# Fitting a nanobody to the acids and aromatics of RimI

How does a binder grip a surface where charged side chains sit among aromatic rings? Covering the rings shields them from water, but any charge buried along the way needs a new partner. That is the problem at this site on RimI, the ribosomal protein S18 acetylase from Eubacteriales. All structures and binding effects here are computed, and none has been measured.

Target sequence: MKLMLKHLSSCYKVKQILEEDIWDVYILCKGNPTYYIYMKSEPTIENVKEDLTAFPPGKAMDDKHFVGFYKENQLIAIMDLIIEYPNNNTIFIGLFMLNKEYQGIGIGTKIINDALNFLKKEGYGCARLGFVKGNLQSEKFWTKNKFIPTGIEVEKENYTVVVMQRDL

Starting nanobody: QVKLQQSGGGLVQPGGSLRLSCAASESLTDRDTMGWYRQAPGNQRELVATISSFGRTKYADSVKGRFTISRDNAKNTVYLQMNNLEPGDTAVYYCNLRRSVGVVFSINYWGQGTQVTVSS

Computed backbone of the complex, before any changes:
Amino acid sequence: MKLMLKHLSSCYKVKQILEEDIWDVYILCKGNPTYYIYMKSEPTIENVKEDLTAFPPGKAMDDKHFVGFYKENQLIAIMDLIIEYPNNNTIFIGLFMLNKEYQGIGIGTKIINDALNFLKKEGYGCARLGFVKGNLQSEKFWTKNKFIPTGIEVEKENYTVVVMQRDL
Amino acid sequence: QVKLQQSGGGLVQPGGSLRLSCAASESLTDRDTMGWYRQAPGNQRELVATISSFGRTKYADSVKGRFTISRDNAKNTVYLQMNNLEPGDTAVYYCNLRRSVGVVFSINYWGQGTQVTVSS
Repeated sequence: MKLMLKHLSSCYKVKQILEEDIWDVYILCKGNPTYYIYMKSEPTIENVKEDLTAFPPGKAMDDKHFVGFYKENQLIAIMDLIIEYPNNNTIFIGLFMLNKEYQGIGIGTKIINDALNFLKKEGYGCARLGFVKGNLQSEKFWTKNKFIPTGIEVEKENYTVVVMQRDL
Repeated sequence: QVKLQQSGGGLVQPGGSLRLSCAASESLTDRDTMGWYRQAPGNQRELVATISSFGRTKYADSVKGRFTISRDNAKNTVYLQMNNLEPGDTAVYYCNLRRSVGVVFSINYWGQGTQVTVSS
């Protein structure tokens, strides 16, 4: 199913991130060191390239929409969407990151709510994501946006992921 | 597709030592965690040891102080040095590569398995 990406936001221009956009994504990622501290990693150009084509088992590139949100040509957010994962009723948010200069003023909440409202109209019943356990900023953001812990935690080698879900 | 080729293993007396090796068919990345699991007949596969891309190790309680995991990124190889082996260490040992895909996803690759038998 092909998503009409422009409908993901009422306020911002939405484009699929392509290889030519990697530098801008990398700069946005470098501005968010807290995200990488909890994962015990660092952003690199190569890791950004890998994220553009990463998808879970059983999915393909046609199921993946790695998009950027733009205000007057400035990249202000990125979002990685996997449609119909883990099941046909679900949209999975693989990554969401807001430009540091736009944090704490409600822009992230607006972006998430607009995107989820559109996805609800497209027929999806829920959204799912994971955040790194211990990252209180992420936990507060997703809880404020009506995501509820599923009770599933996924242990990784360097961190634990808390899986959350929001019914649409 | 990453392929994992294991070597080592065999029969050893209690108190003896073995070293297992596992070579990956591709370069290891900073998103790869490698490890060893084991499975005795009739049991579930259990964790033995892991080593992250940053060199952080984790060991099952039953093997702490006796086993050492290490990795050589130039050779795309992980090793398990097993000392002071006990009959309870008898199992098929499987090499694992877990490649992180984003925050939540991962792909697991498994080696073919190698038998370790500790018997007098």

Numbering runs sequentially along each chain, not by an antibody scheme. Each round mutates the nanobody and is compared with the best design so far, initially the starting sequence, which has no reliably modelled binding position.

## Round 1: Val101Asp

Val101Asp is predicted to be deleterious. It puts a negative charge in place of a hydrophobic CDR3 side chain, but neither version docks convincingly, so contacts cannot explain the loss.

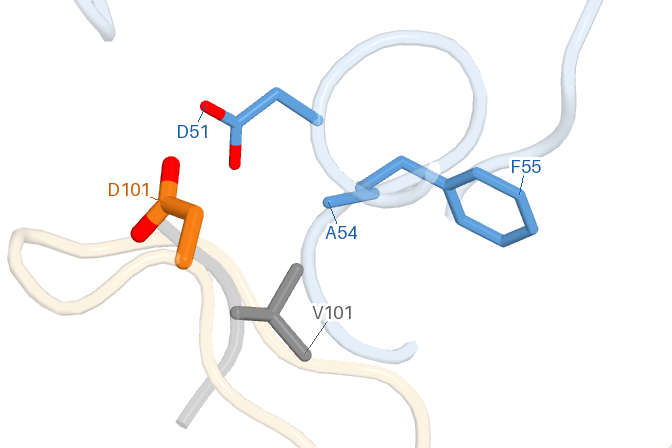
Val101Asp near the target's Asp51, Ala54 and Phe55, with the old side chain gray, the new one orange and target residues blue. The close-ups each come from a single predicted structure, whose polar contacts are dashed; the discussion ignores those that don't recur across predictions.

## Round 2: Ser52Gln + Ser106Asp

Ser52Gln + Ser106Asp is predicted to be neutral. A longer amide in CDR2 and an acid in CDR3 leave the docking uncertain, and both serines stay.

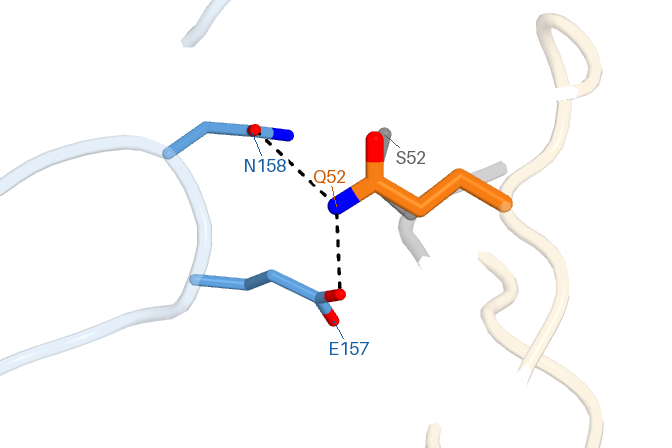
Ser52Gln beside the target's Glu157 and Asn158.

## Round 3: Ser100Thr

With Ser100Thr, expected binding is about the same. The extra methyl group in CDR3 does not settle the nanobody onto the target and is not kept.

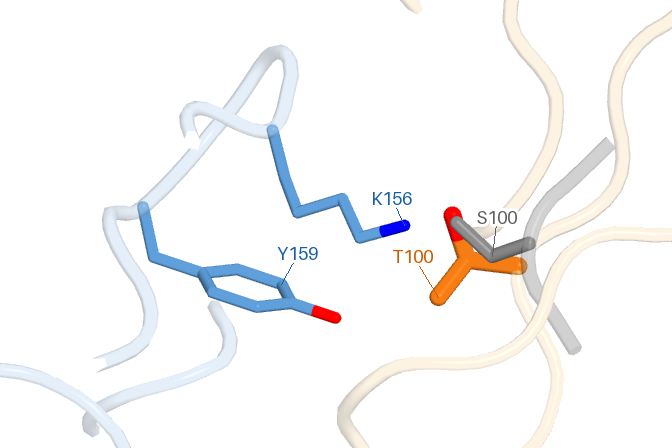
Ser100Thr with the target's Lys156 and Tyr159.

## Round 4: Val103Gly + Phe105Pro

Val103Gly + Phe105Pro is expected to give a weaker binder. The pair removes hydrophobic bulk from CDR3 and alters its backbone flexibility. Either could matter, but there is no dependable complex to inspect.

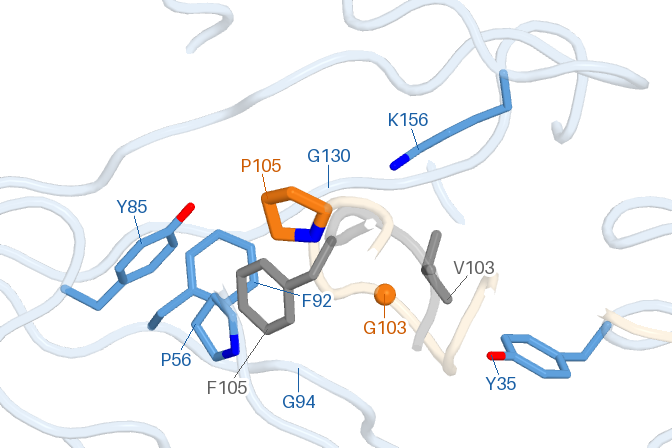
Val103Gly + Phe105Pro among target residues including Tyr35, Pro56 and Phe92.

## Round 5: Thr33Asn

Thr33Asn is predicted to be strongly beneficial. A defined complex appears, in which Asn33 of CDR1 lies against the target's Glu157 and hydrogen-bonds to it. Asparagine's amide reaches farther than threonine's hydroxyl and is a good donor for a carboxylate, which may help anchor the nanobody. This becomes the best design so far.

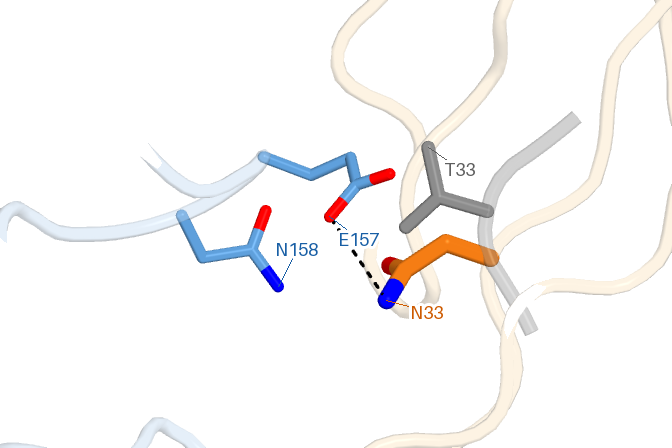
Thr33Asn beside the target's Glu157 and Asn158.

## Round 6: Arg56Gly

The predicted effect of Arg56Gly is neutral. In CDR2, Arg56 only grazes the target's Glu157. Glycine makes no lasting contact, while the binder's Arg98 now rests against that glutamate. Arg56 seems to contribute little here, but stays.

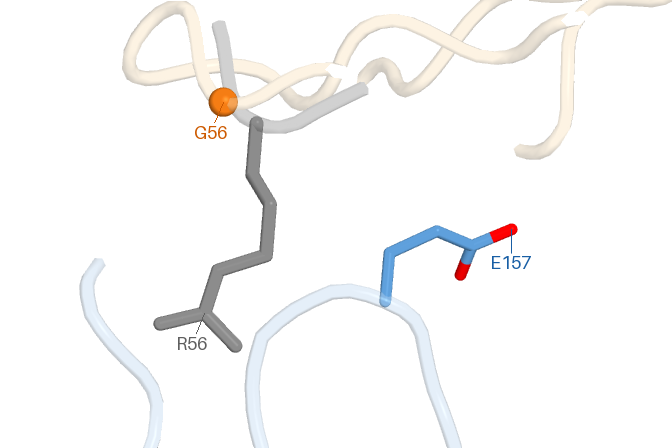
Arg56Gly near the target's Glu157.

## Round 7: Arg56Asn + Val103Trp

Arg56Asn + Val103Trp is expected to make a much weaker binder. The defined complex is lost. Before the change, Val103 nestles among the target's Tyr35, Phe131, Val132 and Val161, and its backbone hydrogen-bonds to Lys156 and Tyr159. Tryptophan may be too large for that space. Since position 56 tolerates glycine, Trp103 is the likelier cause, though it is not tested alone.

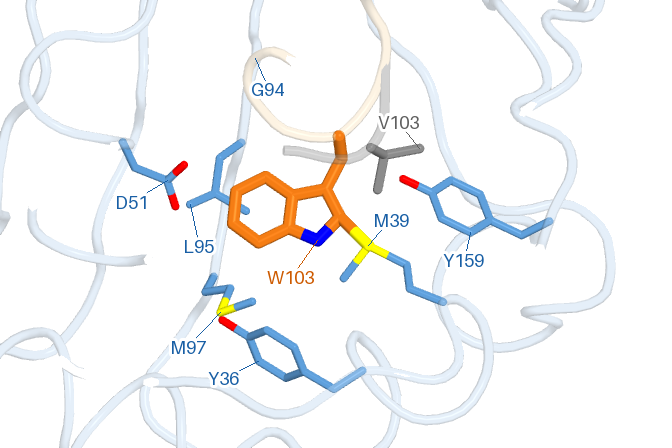
Val103Trp among target residues including Tyr36, Met39 and Tyr159.

## Round 8: Ser53Lys + Val101Ala

Ser53Lys + Val101Ala is predicted to be strongly deleterious. Ser53 in CDR2 had hydrogen-bonded to the target's Asn158, and Val101 had leaned on its Ala54. With one much longer and the other trimmed, the nanobody no longer docks reliably. This round cannot separate their effects.

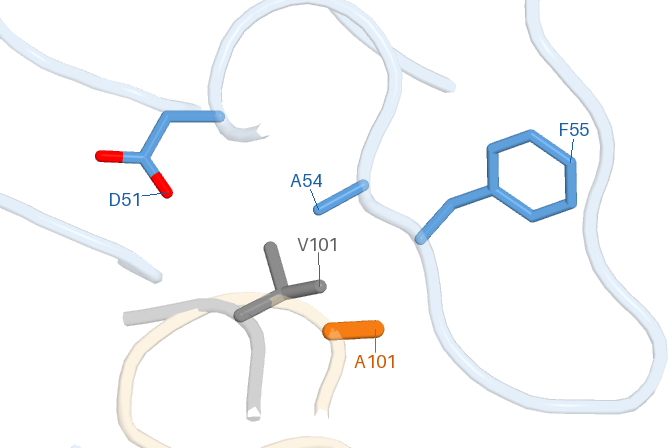
Val101Ala with the target's Asp51, Ala54 and Phe55.

## Round 9: Arg31Lys

A much weaker binder is expected from Arg31Lys. Arg31 in CDR1 lies along the target's Met39 and Asn47, hydrogen-bonds to Asn47 and forms a salt bridge with Asp51. Lysine keeps the charge, yet the placement becomes uncertain. Arginine's reach and flat guanidinium group, which donates hydrogen bonds in several directions, probably matter.

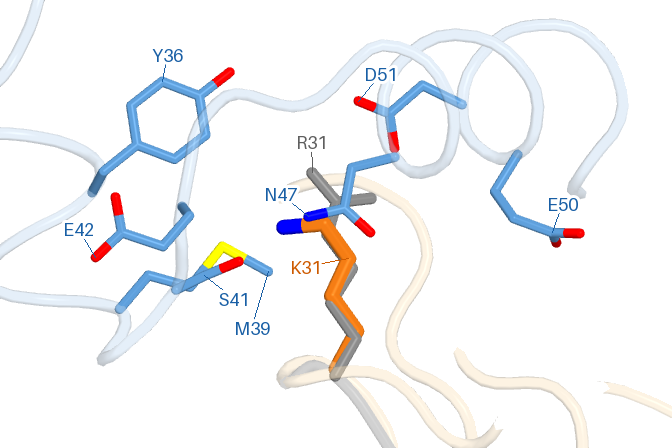
Arg31Lys laid onto the earlier design's pose, near target residues including Met39, Asn47 and Asp51.

## Round 10: Arg31Ile

Arg31Ile is predicted to be highly deleterious. Isoleucine could in principle cover the target's Met39, but its side chain offers nothing polar to Asn47 or Asp51. No stable arrangement emerges, suggesting that hydrophobic surface cannot replace arginine.

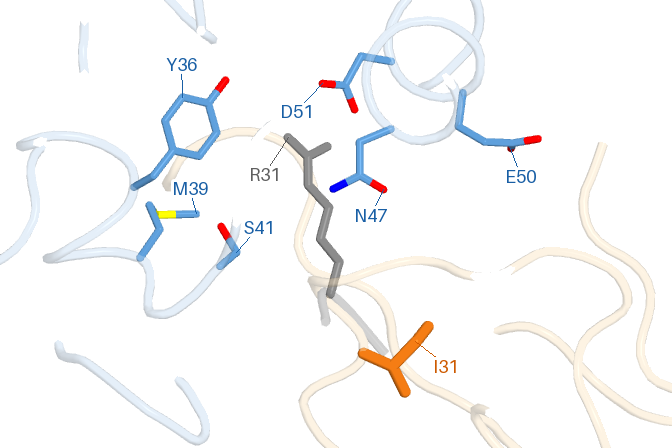
Arg31Ile near target residues including Met39, Asn47 and Asp51.

## Round 11: Ser106Lys

Ser106Lys is expected to bind far more weakly. Serine had hydrogen-bonded to the target's Lys156, and the mutant has no dependable docking. Putting a long, positive side chain beside another plausibly causes repulsion or crowding.

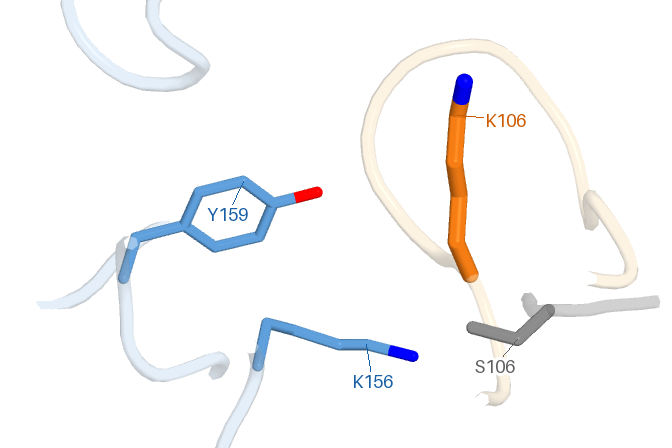
Ser106Lys with the target's Lys156 and Tyr159.

## Round 12: Ser52Asn

Ser52Asn is predicted to be deleterious. Asparagine keeps serine's hydrogen bond to the target's Asn158, and the binder's Val103 even gains contact with the target's Met39. These contacts do not explain the decline, and serine stays.

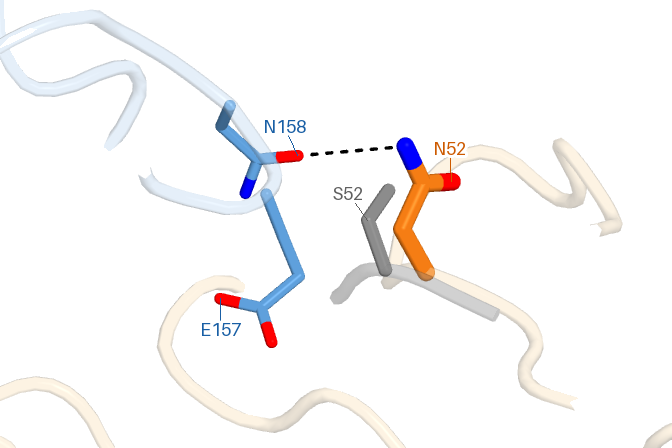
Ser52Asn beside the target's Glu157 and Asn158.

## Round 13: Val101Ala + Ile107Val

Together, Val101Ala + Ile107Val are predicted to be neutral. Ala101 only brushes the target's Asp51 and Ala54, and Val107 loses isoleucine's faint contact with Ala54. New hydrogen bonds may compensate: Arg31 reaches the target's Ser41, and the backbones of Gly102 and Val103 reach its Asp51 and Tyr35, respectively. The pair is not kept, but the tolerance of Ala101 points toward Ser53Lys as the problem in round 8.

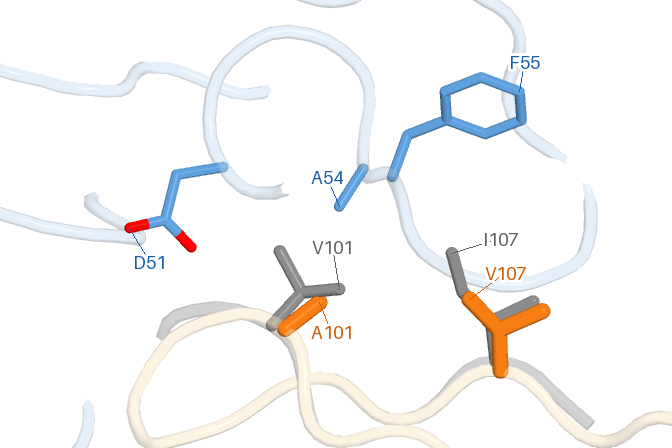
Val101Ala + Ile107Val near the target's Asp51, Ala54 and Phe55.

## Round 14: Arg31Gln + Arg56Ser

For Arg31Gln + Arg56Ser, the expectation is a far weaker binder. The complex is no longer well defined. Glutamine can hydrogen-bond but lacks the length and charge that Arg31 brings to the target's Asn47 and Asp51. Arg56 has only marginal contact with Glu157, so the earlier single mutations suggest position 31 is responsible.

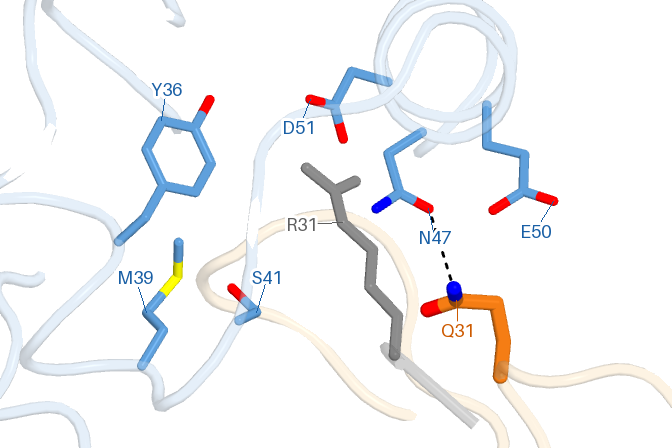
Arg31Gln near target residues including Met39, Asn47 and Asp51.

## Round 15: Val103Ile + Val104Asn

Val103Ile + Val104Asn is predicted to be beneficial. Ile103 keeps valine's packing against the target's Tyr35, Phe131 and Val132, trading Val161 for Met39 and Tyr159. Its backbone still bonds to Tyr159 and now to Tyr35. Asn104 stays against the target's Phe92, leaves Gly130 and hydrogen-bonds to the backbone of Gly94.

The binder's Ser52 also settles against Glu157, and Val101 against Glu50 and Asp51. Meanwhile, binder positions 103 to 106 lose their hydrogen bonds to Lys156, and Arg31 loses its salt bridge, so those links appear dispensable. A fuller hydrophobic fit and a new polar anchor may outweigh them, though neither mutation can be credited alone. Both are carried forward.

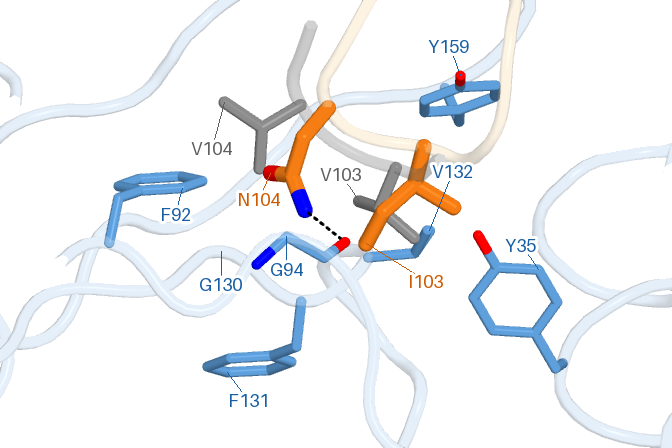
Val103Ile + Val104Asn among target residues including Tyr35, Phe92, Gly94 and Phe131.

## Round 16: Gly102Asn

Gly102Asn is expected to make a stronger binder. Glycine's backbone hydrogen bond to the target's Tyr159 gives way to a bond from asparagine to Asp51, plausibly supplying the partner that this acid lost in round 15. Arg31 now lies against the target's Ser41 and bonds to the backbone of Glu42, while Ile103 reaches Val161. This becomes the best design so far.

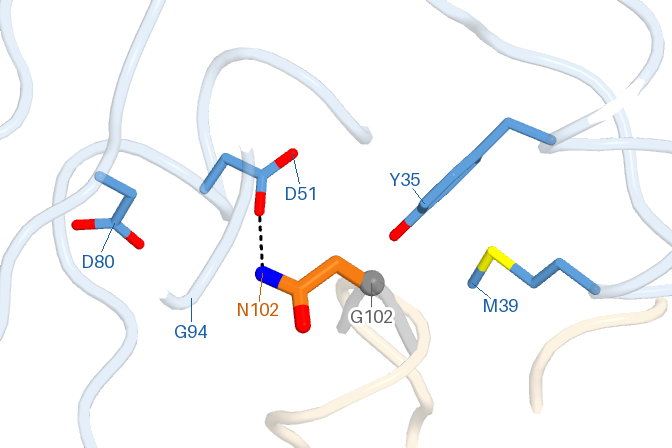
Gly102Asn among target residues including Tyr35, Met39 and Asp51.

## Round 17: Ser100Thr

In this new setting, Ser100Thr is predicted to be neutral. Serine skims the target's Met39 and Tyr159, whereas threonine packs against Met39. The closer contact brings no clear gain, so serine stays.

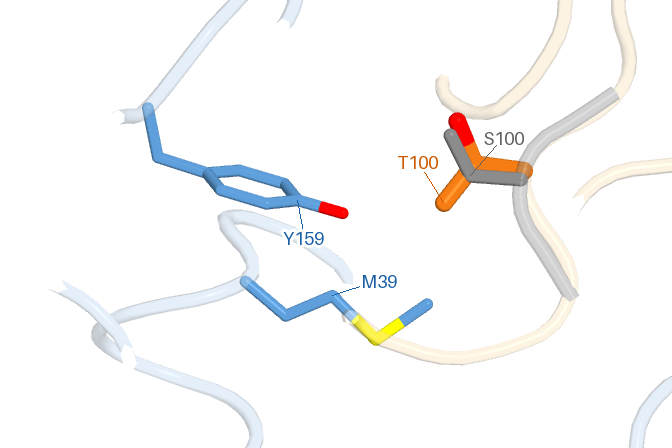
Ser100Thr with the target's Met39 and Tyr159.

## The final design

The best design overall comes from round 16 and carries Thr33Asn + Gly102Asn + Val103Ile + Val104Asn. It is expected to be a much stronger binder than the start, with moderate confidence in the modelled interface.

Final sequence: QVKLQQSGGGLVQPGGSLRLSCAASESLTDRDNMGWYRQAPGNQRELVATISSFGRTKYADSVKGRFTISRDNAKNTVYLQMNNLEPGDTAVYYCNLRRSVNINFSINYWGQGTQVTVSS

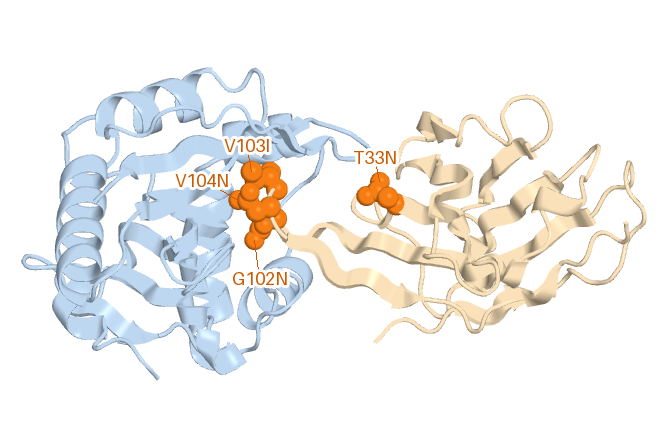
The whole final complex, with the target pale blue, the binder pale orange and side chains that differ from the start as orange spheres.

## What this target wants

The predictions favor a hydrophobic CDR3 contact surrounded by well-placed polar groups. At binder position 103, a medium, branched side chain fits among the target's Tyr35, Met39, Phe131, Val132, Tyr159 and Val161. The binder's Phe105 covers Ala54, Pro56, Ile82 and Phe92. Asparagines at 102 and 104 supply hydrogen bonds to the target's Asp51 and Gly94 backbone.

In CDR1, the predictions favor arginine at 31, reaching the target's Ser41, Glu42 and Asn47, and asparagine at 33, which in the final model packs against Glu157 without its earlier hydrogen bond. In CDR2, small serines at 52 and 53 suit the target's Asn158. The binder's Lys58, Arg98 and Arg99 form modelled salt bridges with Glu155, Glu157 and Glu50, respectively, though none is tested by mutation.

The predictions argue against replacing Arg31, even with lysine, and against Asn52, Asp101 or Lys106. Paired mutations also cast doubt on Lys53, Trp103 and Gly103 combined with Pro105. Although the site is rich in acids, positive charge appears useful only where its shape and neighbors suit it.